# Fitting a Minibinder to an H-Type Lectin Domain

Let's begin with a lysine. It sits on a strand of our target, an H-type lectin domain, offering a long, flexible side chain with a charged tip beside a patch of isoleucines. Facing it is a 91-residue minibinder with three helices.

The target: MVETDNFRCEINSALPHIEKGSIRANASTTGAMTAIKFSKAFTVAPTVALSLQDSGAAWADVTHFSANDVTTTGFNIMCKCKNASGSSLDTIKIAYIAIG

The starting binder: MSSNEIIKVGEGGKALFEEIQNPESLKNLLNYLKKKIEEKGKSPEEVVNDLIKLVLKDLDDYSPEEQKEIKKMAKFMRKKLIAKLKEFLAQ

Structure prediction before any mutation:
């Protein structure tokens, strides 16, 4: 659908597709990935925002996180932390909103 | 600048946000918003507000902890998208 036809189409009226949620994130000193699959595929790869939740013991050890490998069907949350100790890593939670 | 989580929420460093960074996806979203401005005669703020309402629509389906975080992200996204949309329109 081309934009110049907006008057003639009731729209390419697909409202933005929104996926949101929260998940425990894998983390490592070099960056570990956690796969997110969307419940419904986007038409084009979405815009993604992430938030590190400030609960749990290990959130303060997180040094970096990002949305990687974003496609129409999912993406990877990449998360780095200071320490490789495993037990506290189970408490890292990252929320996301994807809009496409 | 760097795409890592340089954004700090509160001084305690207790929450970090990733900025919206996927250039292709962001361009597609900005084009969608621009189209809504043209179709509806709305301001950048108004069309972004409409999008944020959609983000928050089904929030009752989420746990209270998730709702809190989604609302925080929505406020952040609103601010960033308005700024990005205004830059986009000035081109």
């Amino acid at each position: 659908m081309v934009e110049t036809d907006n008057f003639r189409c009731e729209i390419n009226s697909a409202l933005p597709h929104i996926e949101k949620g929260s998940i425990r994130a894998n983390a490592s000193t070099t960056g570990a990935m956690t796969a997110i699959k969307f419940s419904k595929a986007f038409t084009v790869a979405p815009t993604v925002a992430l938030s590190l939740q400030d609960s749990g013991a290990a959130w303060a050890d997180v040094t970096h996180f990002s949305a990687n490998d974003v496609t129409t069907t999912g993406f990877n949350i990449m998360c780095k932390c200071k320490n490789a100790s495993g037990s506290s890593l189970d408490t890292i939670k990252i929320a996301y909103i994807a809009i496409g | 600048m760097s795409s890592n989580e340089i954004i700090k929420v509160g001084e305690g460093g207790k929450a970090l946000f990733e900025e919206i960074q996927n250039p292709e996806s962001l361009k597609n979203l900005l084009n969608y918003l621009k189209k809504k401005i043209e179709e509806k005669g709305k301001s950048p703020e108004e069309v972004v507000n409409d999008l944020i309402k959609l983000v928050l629509k089904d929030l009752d389906d989420y746990s209270p902890e998730e709702q809190k975080e989604i609302k925080k992200m929505a406020k952040f996204m609103r601010k960033k998208l308005i700024a990005k949309l205004k830059e986009f329109l000035a081109q």

Every structure and binding effect here is computed, not measured. Substitutions are always in the binder, and each design is made from and compared with the incumbent, the best design so far.

## 1. Ser3Tyr, Gly13Ile, Leu51Tyr

Leu51, in the binder's second helix, rests against target Pro16. In the opening loop, Gly13 grazes target Trp59 and Ser3 has no steady partner. Here's the takeaway for this trio: predicted binding deteriorates sharply. No reliable pose emerges. All three residues grow, so crowding is plausible, but we can't single one out.

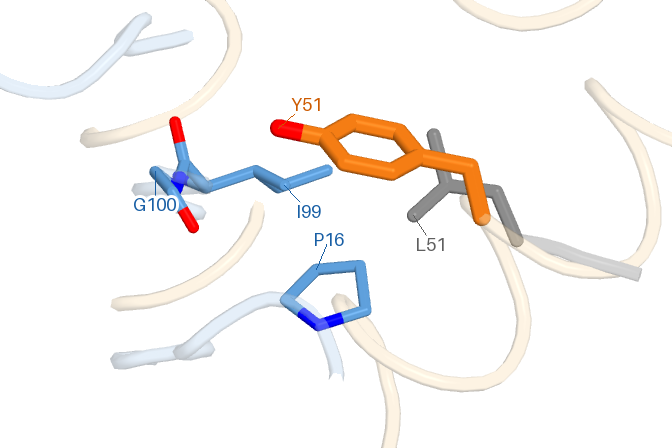
Leu51Tyr overlaid on the incumbent's pose near target Pro16 and Ile99, with the old side chain gray, the new one orange and target residues blue. Dashes in these pictures mark polar contacts in a single prediction; the discussion ignores those that don't recur across predictions.

## 2. Lys14Leu, Leu51Val

Let's talk about shortening Leu51, the partner of target Pro16, while replacing loop residue Lys14, which brushes target Asp54 and Trp59. The pair is predicted to hurt binding. The binder shifts, Leu14 finds no lasting contact, and Val51 only skims target Pro16 and Ile18. Valine may lack the reach.

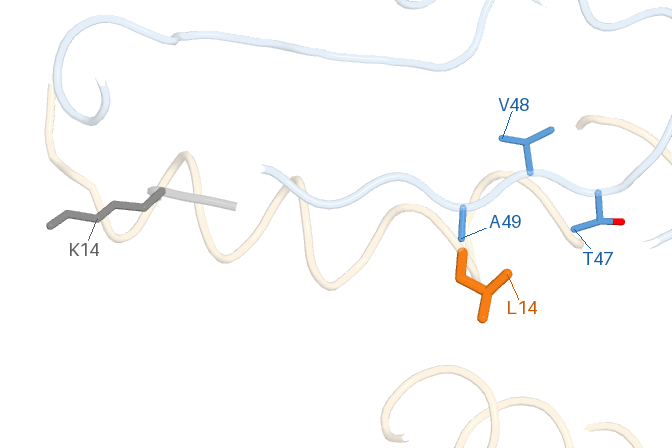
Lys14Leu near target Thr47, Val48 and Ala49, with the old binder overlaid on the new pose.

## 3. Leu16Phe, Leu51Glu

Loop residue Leu16 pairs its backbone with target Leu52 and leans on that residue and target Phe65; Leu51 meets target Pro16. The model suggests that these substitutions leave affinity far lower than before. The placement becomes uncertain. Glutamate would put charge against a nonpolar ring, though the bulkier phenylalanine could also contribute.

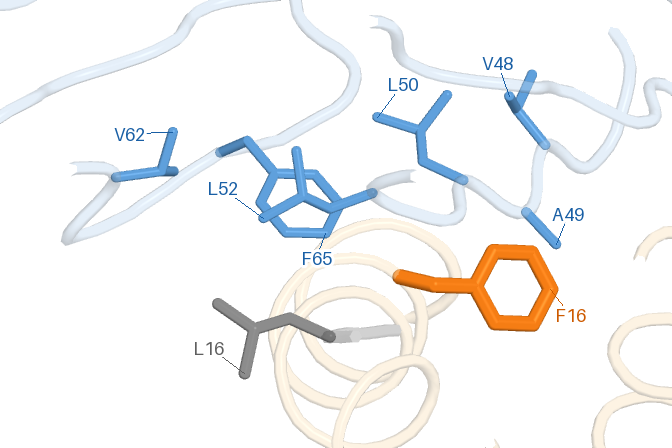
Leu16Phe overlaid on the incumbent's pose near target Leu50, Leu52 and Phe65.

## 4. Glu5Trp, Glu18Lys

Both positions lie in the binder's loop. Glu5 has no regular contact, while Glu18 hydrogen-bonds to the backbone of target Leu50 and Ala67 and touches target Ser66. The takeaway: computed binding deteriorates badly. There is no trustworthy pose. Lysine can still make backbone bonds, but its side chain cannot accept a hydrogen bond; that, or tryptophan's bulk, may matter.

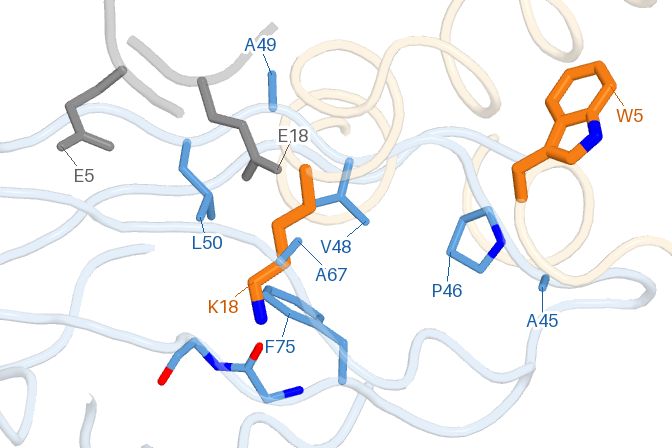
Glu18Lys and Glu5Trp overlaid on the incumbent's pose near target Val48, Leu50 and Ala67.

## 5. Leu59Thr, Glu65Leu

Let's turn to Leu59, in helix two without a steady target contact, and Glu65, in helix three at the fringe of target Gln53, Ser55 and Lys93. These substitutions are expected to hurt binding severely. The complex has no dependable arrangement. Leucine probably suits those polar neighbors poorly, and threonine may weaken the helix.

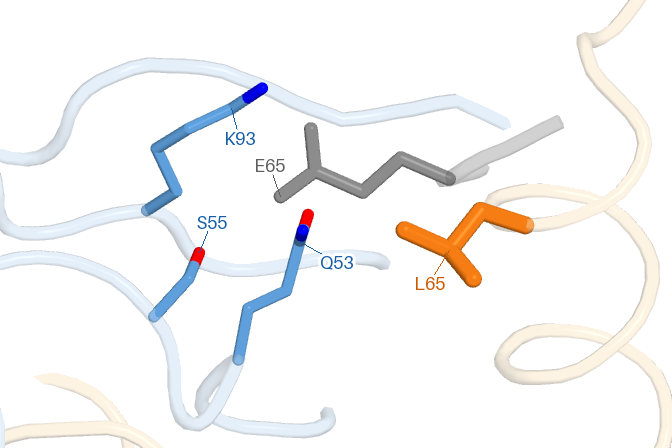
Glu65Leu overlaid on the incumbent's pose near target Gln53, Ser55 and Lys93.

## 6. Glu5Tyr, Leu29Val, Leu51Asp

Leu29, in helix one, sits against target Ile99, and Leu51 against target Pro16; Glu5 has no fixed partner. The model suggests that affinity ends up much lower. No convincing pose remains. Shortening one hydrophobic contact and charging another is a likely explanation.

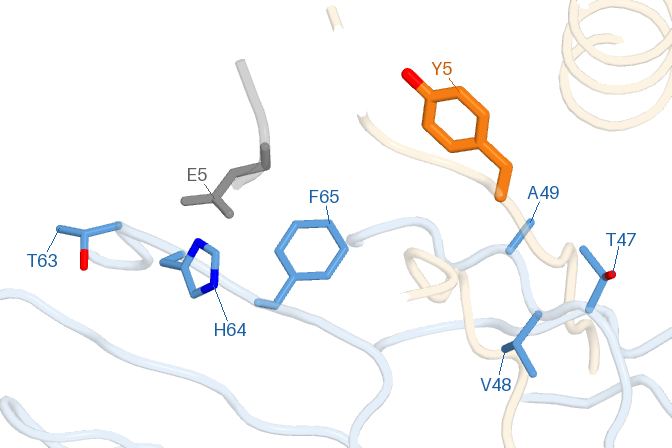
Glu5Tyr overlaid on the incumbent's pose near target Thr47, His64 and Phe65.

## 7. Asn4Ser, Glu39Lys, Glu69Gln

Glu69, in helix three, hydrogen-bonds to target Ser51 and touches target Gln53, close to the like charge of target Asp54. Neither Asn4 in the loop nor Glu39 in helix one holds the target. Here's the takeaway: predicted binding falls steeply. We get no reliable pose, and the contacts don't explain why, since glutamine could keep the bond and relieve the repulsion.

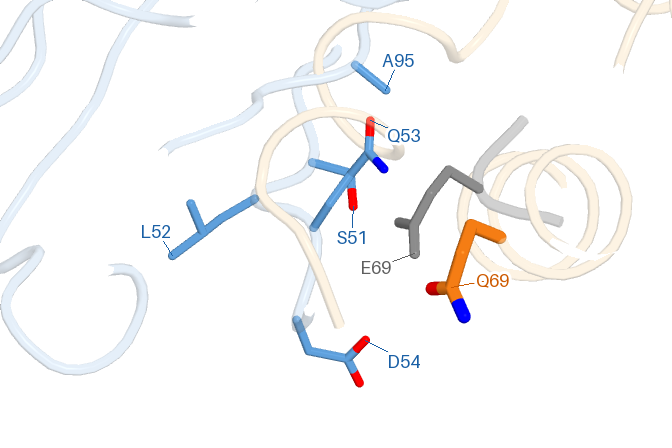
Glu69Gln overlaid on the incumbent's pose near target Ser51, Gln53 and Asp54.

## 8. Ser25Tyr, Ala74Val

Let's talk about enlarging two small residues. Ser25, in helix one, bonds to the backbone of target Ala45 and nestles against target Pro46 and Thr47. Ala74, in helix three, just reaches target Ile97. The change is predicted to hurt binding greatly. The binder finds no clear placement, perhaps because tyrosine cannot fit where serine approaches the backbone.

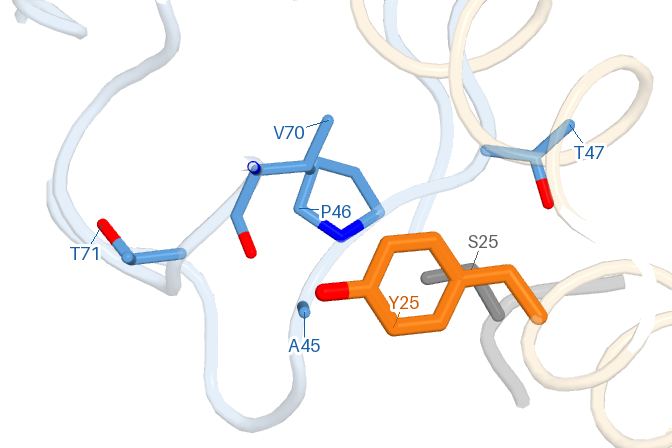
Ser25Tyr overlaid on the incumbent's pose near target Ala45, Pro46 and Thr47.

## 9. Glu18Lys, Leu51Glu, Ile70Val

Glu18 bonds to target Leu50 and Ala67, Leu51 covers target Pro16, and Ile70, in helix three, lies along target Lys20. The model puts affinity far lower than before. The pose is again unresolved. Both charged replacements appeared in earlier setbacks, so we learn little about valine itself.

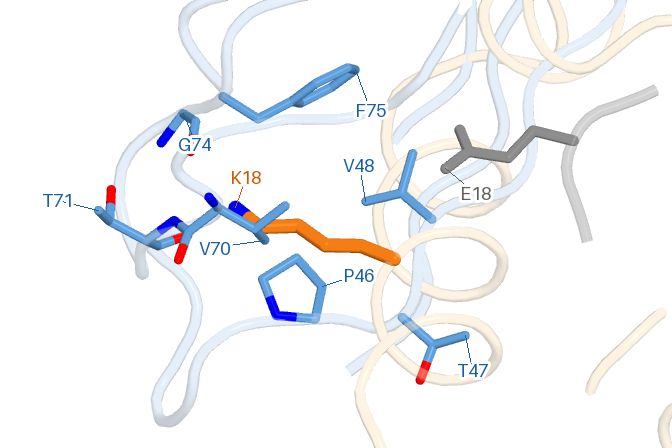
Glu18Lys overlaid on the incumbent's pose near target Pro46, Thr47 and Val48.

## 10. Asn28Arg, Glu66Met

Asn28, in helix one, scarcely reaches target Val44, and Glu66, in helix three, touches target Ser22. The takeaway for this pair: predicted binding improves greatly, and this becomes the incumbent.

Arg28 now lies against target Val44, while Met66 spreads over target Gly21, Ser22 and Ala95. Long, flexible side chains plausibly cover these small residues better, though we can't divide the credit. The pose shifts, costing binder Leu29, Leu51 and Val55 their respective contacts with target Ile99, Pro16 and Ile18.

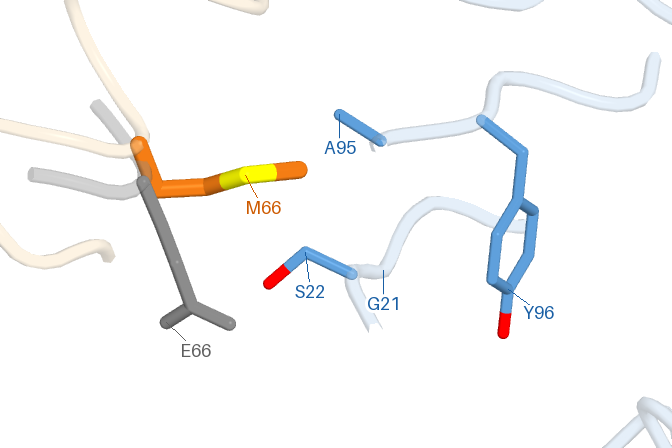
Glu66Met near target Gly21, Ser22 and Ala95.

## 11. Glu18Gln, Asn22Met, Ile70Tyr

Let's consider these three. In the incumbent, Glu18 pairs backbones with target Val48 and touches target Ser66, Asn22 skims target Ala45, Pro46 and Val70, and Ile70 meets target Lys20. Together they are predicted to help binding, and all carry forward.

Tyr70 contacts target Lys20, Gly21 and Ile97 and hydrogen-bonds to that glycine's backbone. A ring with a polar tip seems well suited to this mixed surface, although it isn't tested alone. Gln18 touches target Ser66 and Ala67, and Met22 only brushes target Pro46. As the binder moves, its Leu29 and Val55 regain their isoleucine partners, while Met66 leaves target Gly21 and Ala95.

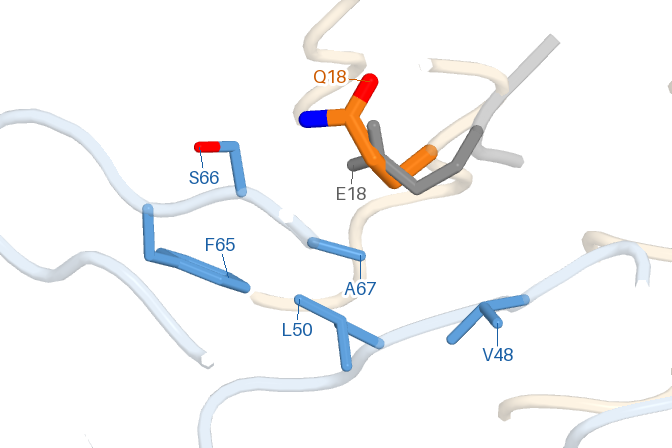
Glu18Gln near target Val48, Ser66 and Ala67.

## 12. Asn4His, Glu11Gly, Val55Ala

Val55, in helix two, touches target Ile18 and Ile97 and bonds through its backbone to target Lys20. In the loop, Asn4 now meets target Ser66 and Glu11 has no steady partner. The model suggests that affinity stays about where it was, so the incumbent stands. Ala55 loses target Ile97 but keeps the other contacts, and binder Leu51 picks up target Ile99, possibly compensating.

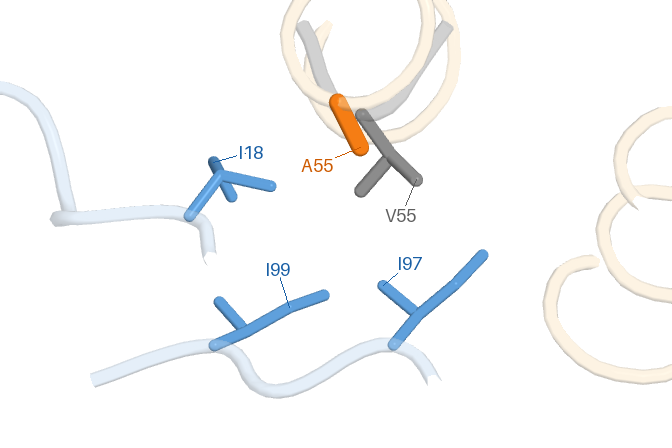
Val55Ala near target Ile18, Ile97 and Ile99.

## 13. Lys14Phe, Glu65Tyr

Lys14 now grazes target Ser51, and Glu65 hydrogen-bonds to target Ser55. Here's the takeaway for two aromatic replacements: computed binding deteriorates. Phe14 settles on target Ser51 and Tyr65 on target Asp54 in a shifted pose. Trading a hydrogen bond for a ring beside a carboxylate may be a poor exchange.

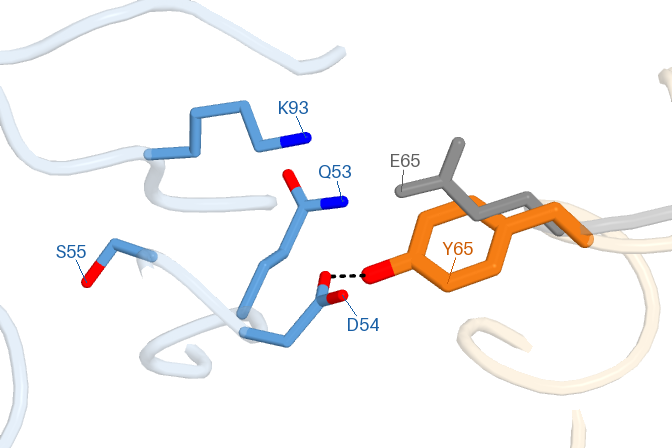
Glu65Tyr near target Asp54, Ser55 and Lys93.

## 14. Met66Gln, Glu69Arg

Let's talk about helix three again. Met66 touches target Ser22 and Gln53; Glu69 bonds to target Ser51 and also meets that glutamine. The pair isn't expected to change binding appreciably, and we keep the incumbent. Gln66 hydrogen-bonds to target Gln53, and Arg69 to target Ser51 and the backbone of target Leu52. Hydrogen bonding may matter more than charge at binder position 69.

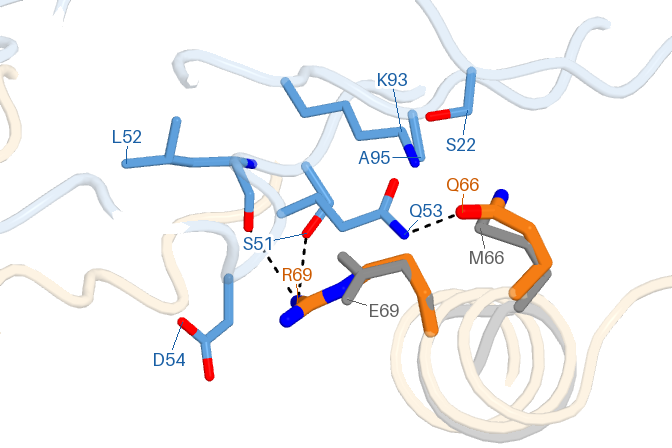
Glu69Arg and Met66Gln near target Ser22, Ser51, Leu52 and Gln53.

## 15. Ala15Asp, Lys84Asn

Loop residue Ala15 lightly touches target Leu50 and Ser51, while Lys84, in helix three, has no lasting contact. The model suggests that these substitutions leave affinity higher than before, giving us a new incumbent.

Neither new residue holds the target, so the effect is probably indirect. The pose shifts: the binder's loop releases target Phe65 and Ala49, while binder Ser25 and Leu26 form backbone bonds to target Thr47. Binder Arg28 takes over from Ser25 in bonding to the backbone of target Ala45.

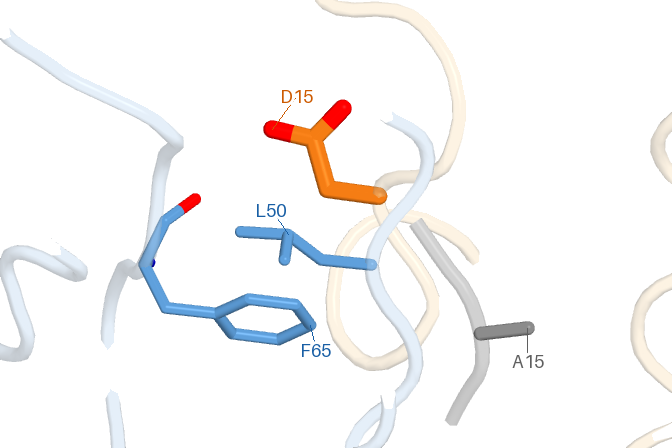
Ala15Asp near target Leu50 and Phe65, with the old binder overlaid on the new pose.

## 16. Leu29Ile, Asp61Glu

Leu29 rests on target Ile99, and Asp61, in helix two, has no steady partner. The takeaway: predicted binding deteriorates. Ile29 keeps its contact, but the binder shifts, and its Ser25 and Arg28 lose their bonds to target Pro46, Thr47 and Ala45. Branching near the backbone may disturb helix one, which would also fit the earlier valine, though neither is tested alone.

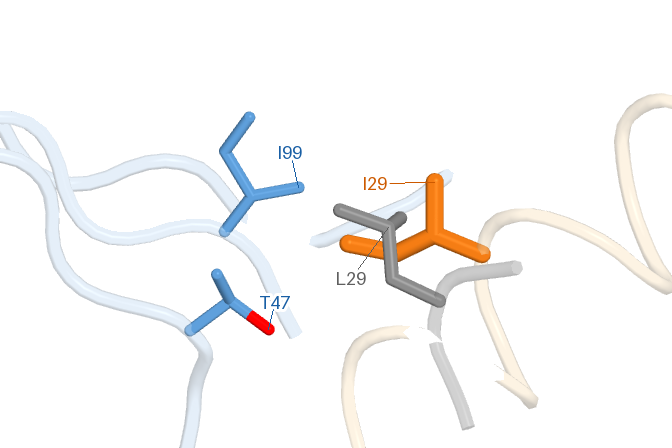
Leu29Ile near target Thr47 and Ile99.

## What the target wants

The best overall is design 15, predicted to bind far better than the start, with a confidently modelled interface. It carries Ala15Asp, Glu18Gln, Asn22Met, Asn28Arg, Glu66Met, Ile70Tyr and Lys84Asn.

Its sequence: MSSNEIIKVGEGGKDLFQEIQMPESLKRLLNYLKKKIEEKGKSPEEVVNDLIKLVLKDLDDYSPEMQKEYKKMAKFMRKKLIANLKEFLAQ

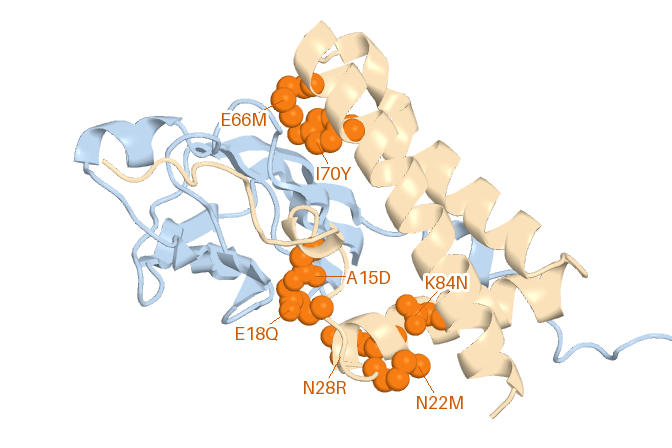
The whole final complex, target pale blue and binder pale orange, with side chains that differ from the start as orange spheres.

The predictions favor an interface carried by the helices, with a hydrophobic center. Binder Leu29, Leu51, Leu54, Val55, Met73 and Met77 cover the patch formed by target Pro16, Ile18, Ala49, Ile97 and Ile99. Our opening lysine, target Lys20, is met by binder Tyr62 and Tyr70 and forms a salt bridge with binder Asp58.

At one edge, the predictions favor a small polar residue at binder position 25 and a long one at 28, bonding to the backbone of target residues 45 to 47. At the other, they favor binder Glu65 pairing with target Lys93, a long neutral side chain at 66, and a hydrogen-bonding partner for target Ser51 at 69.

They disfavor designs that replace binder Leu51, especially with charge or a ring, or that put bulk at 25, valine or isoleucine at 29, lysine at 18, or hydrophobic residues at 14 and 65. Because substitutions always come in groups, each of these warnings remains an inference.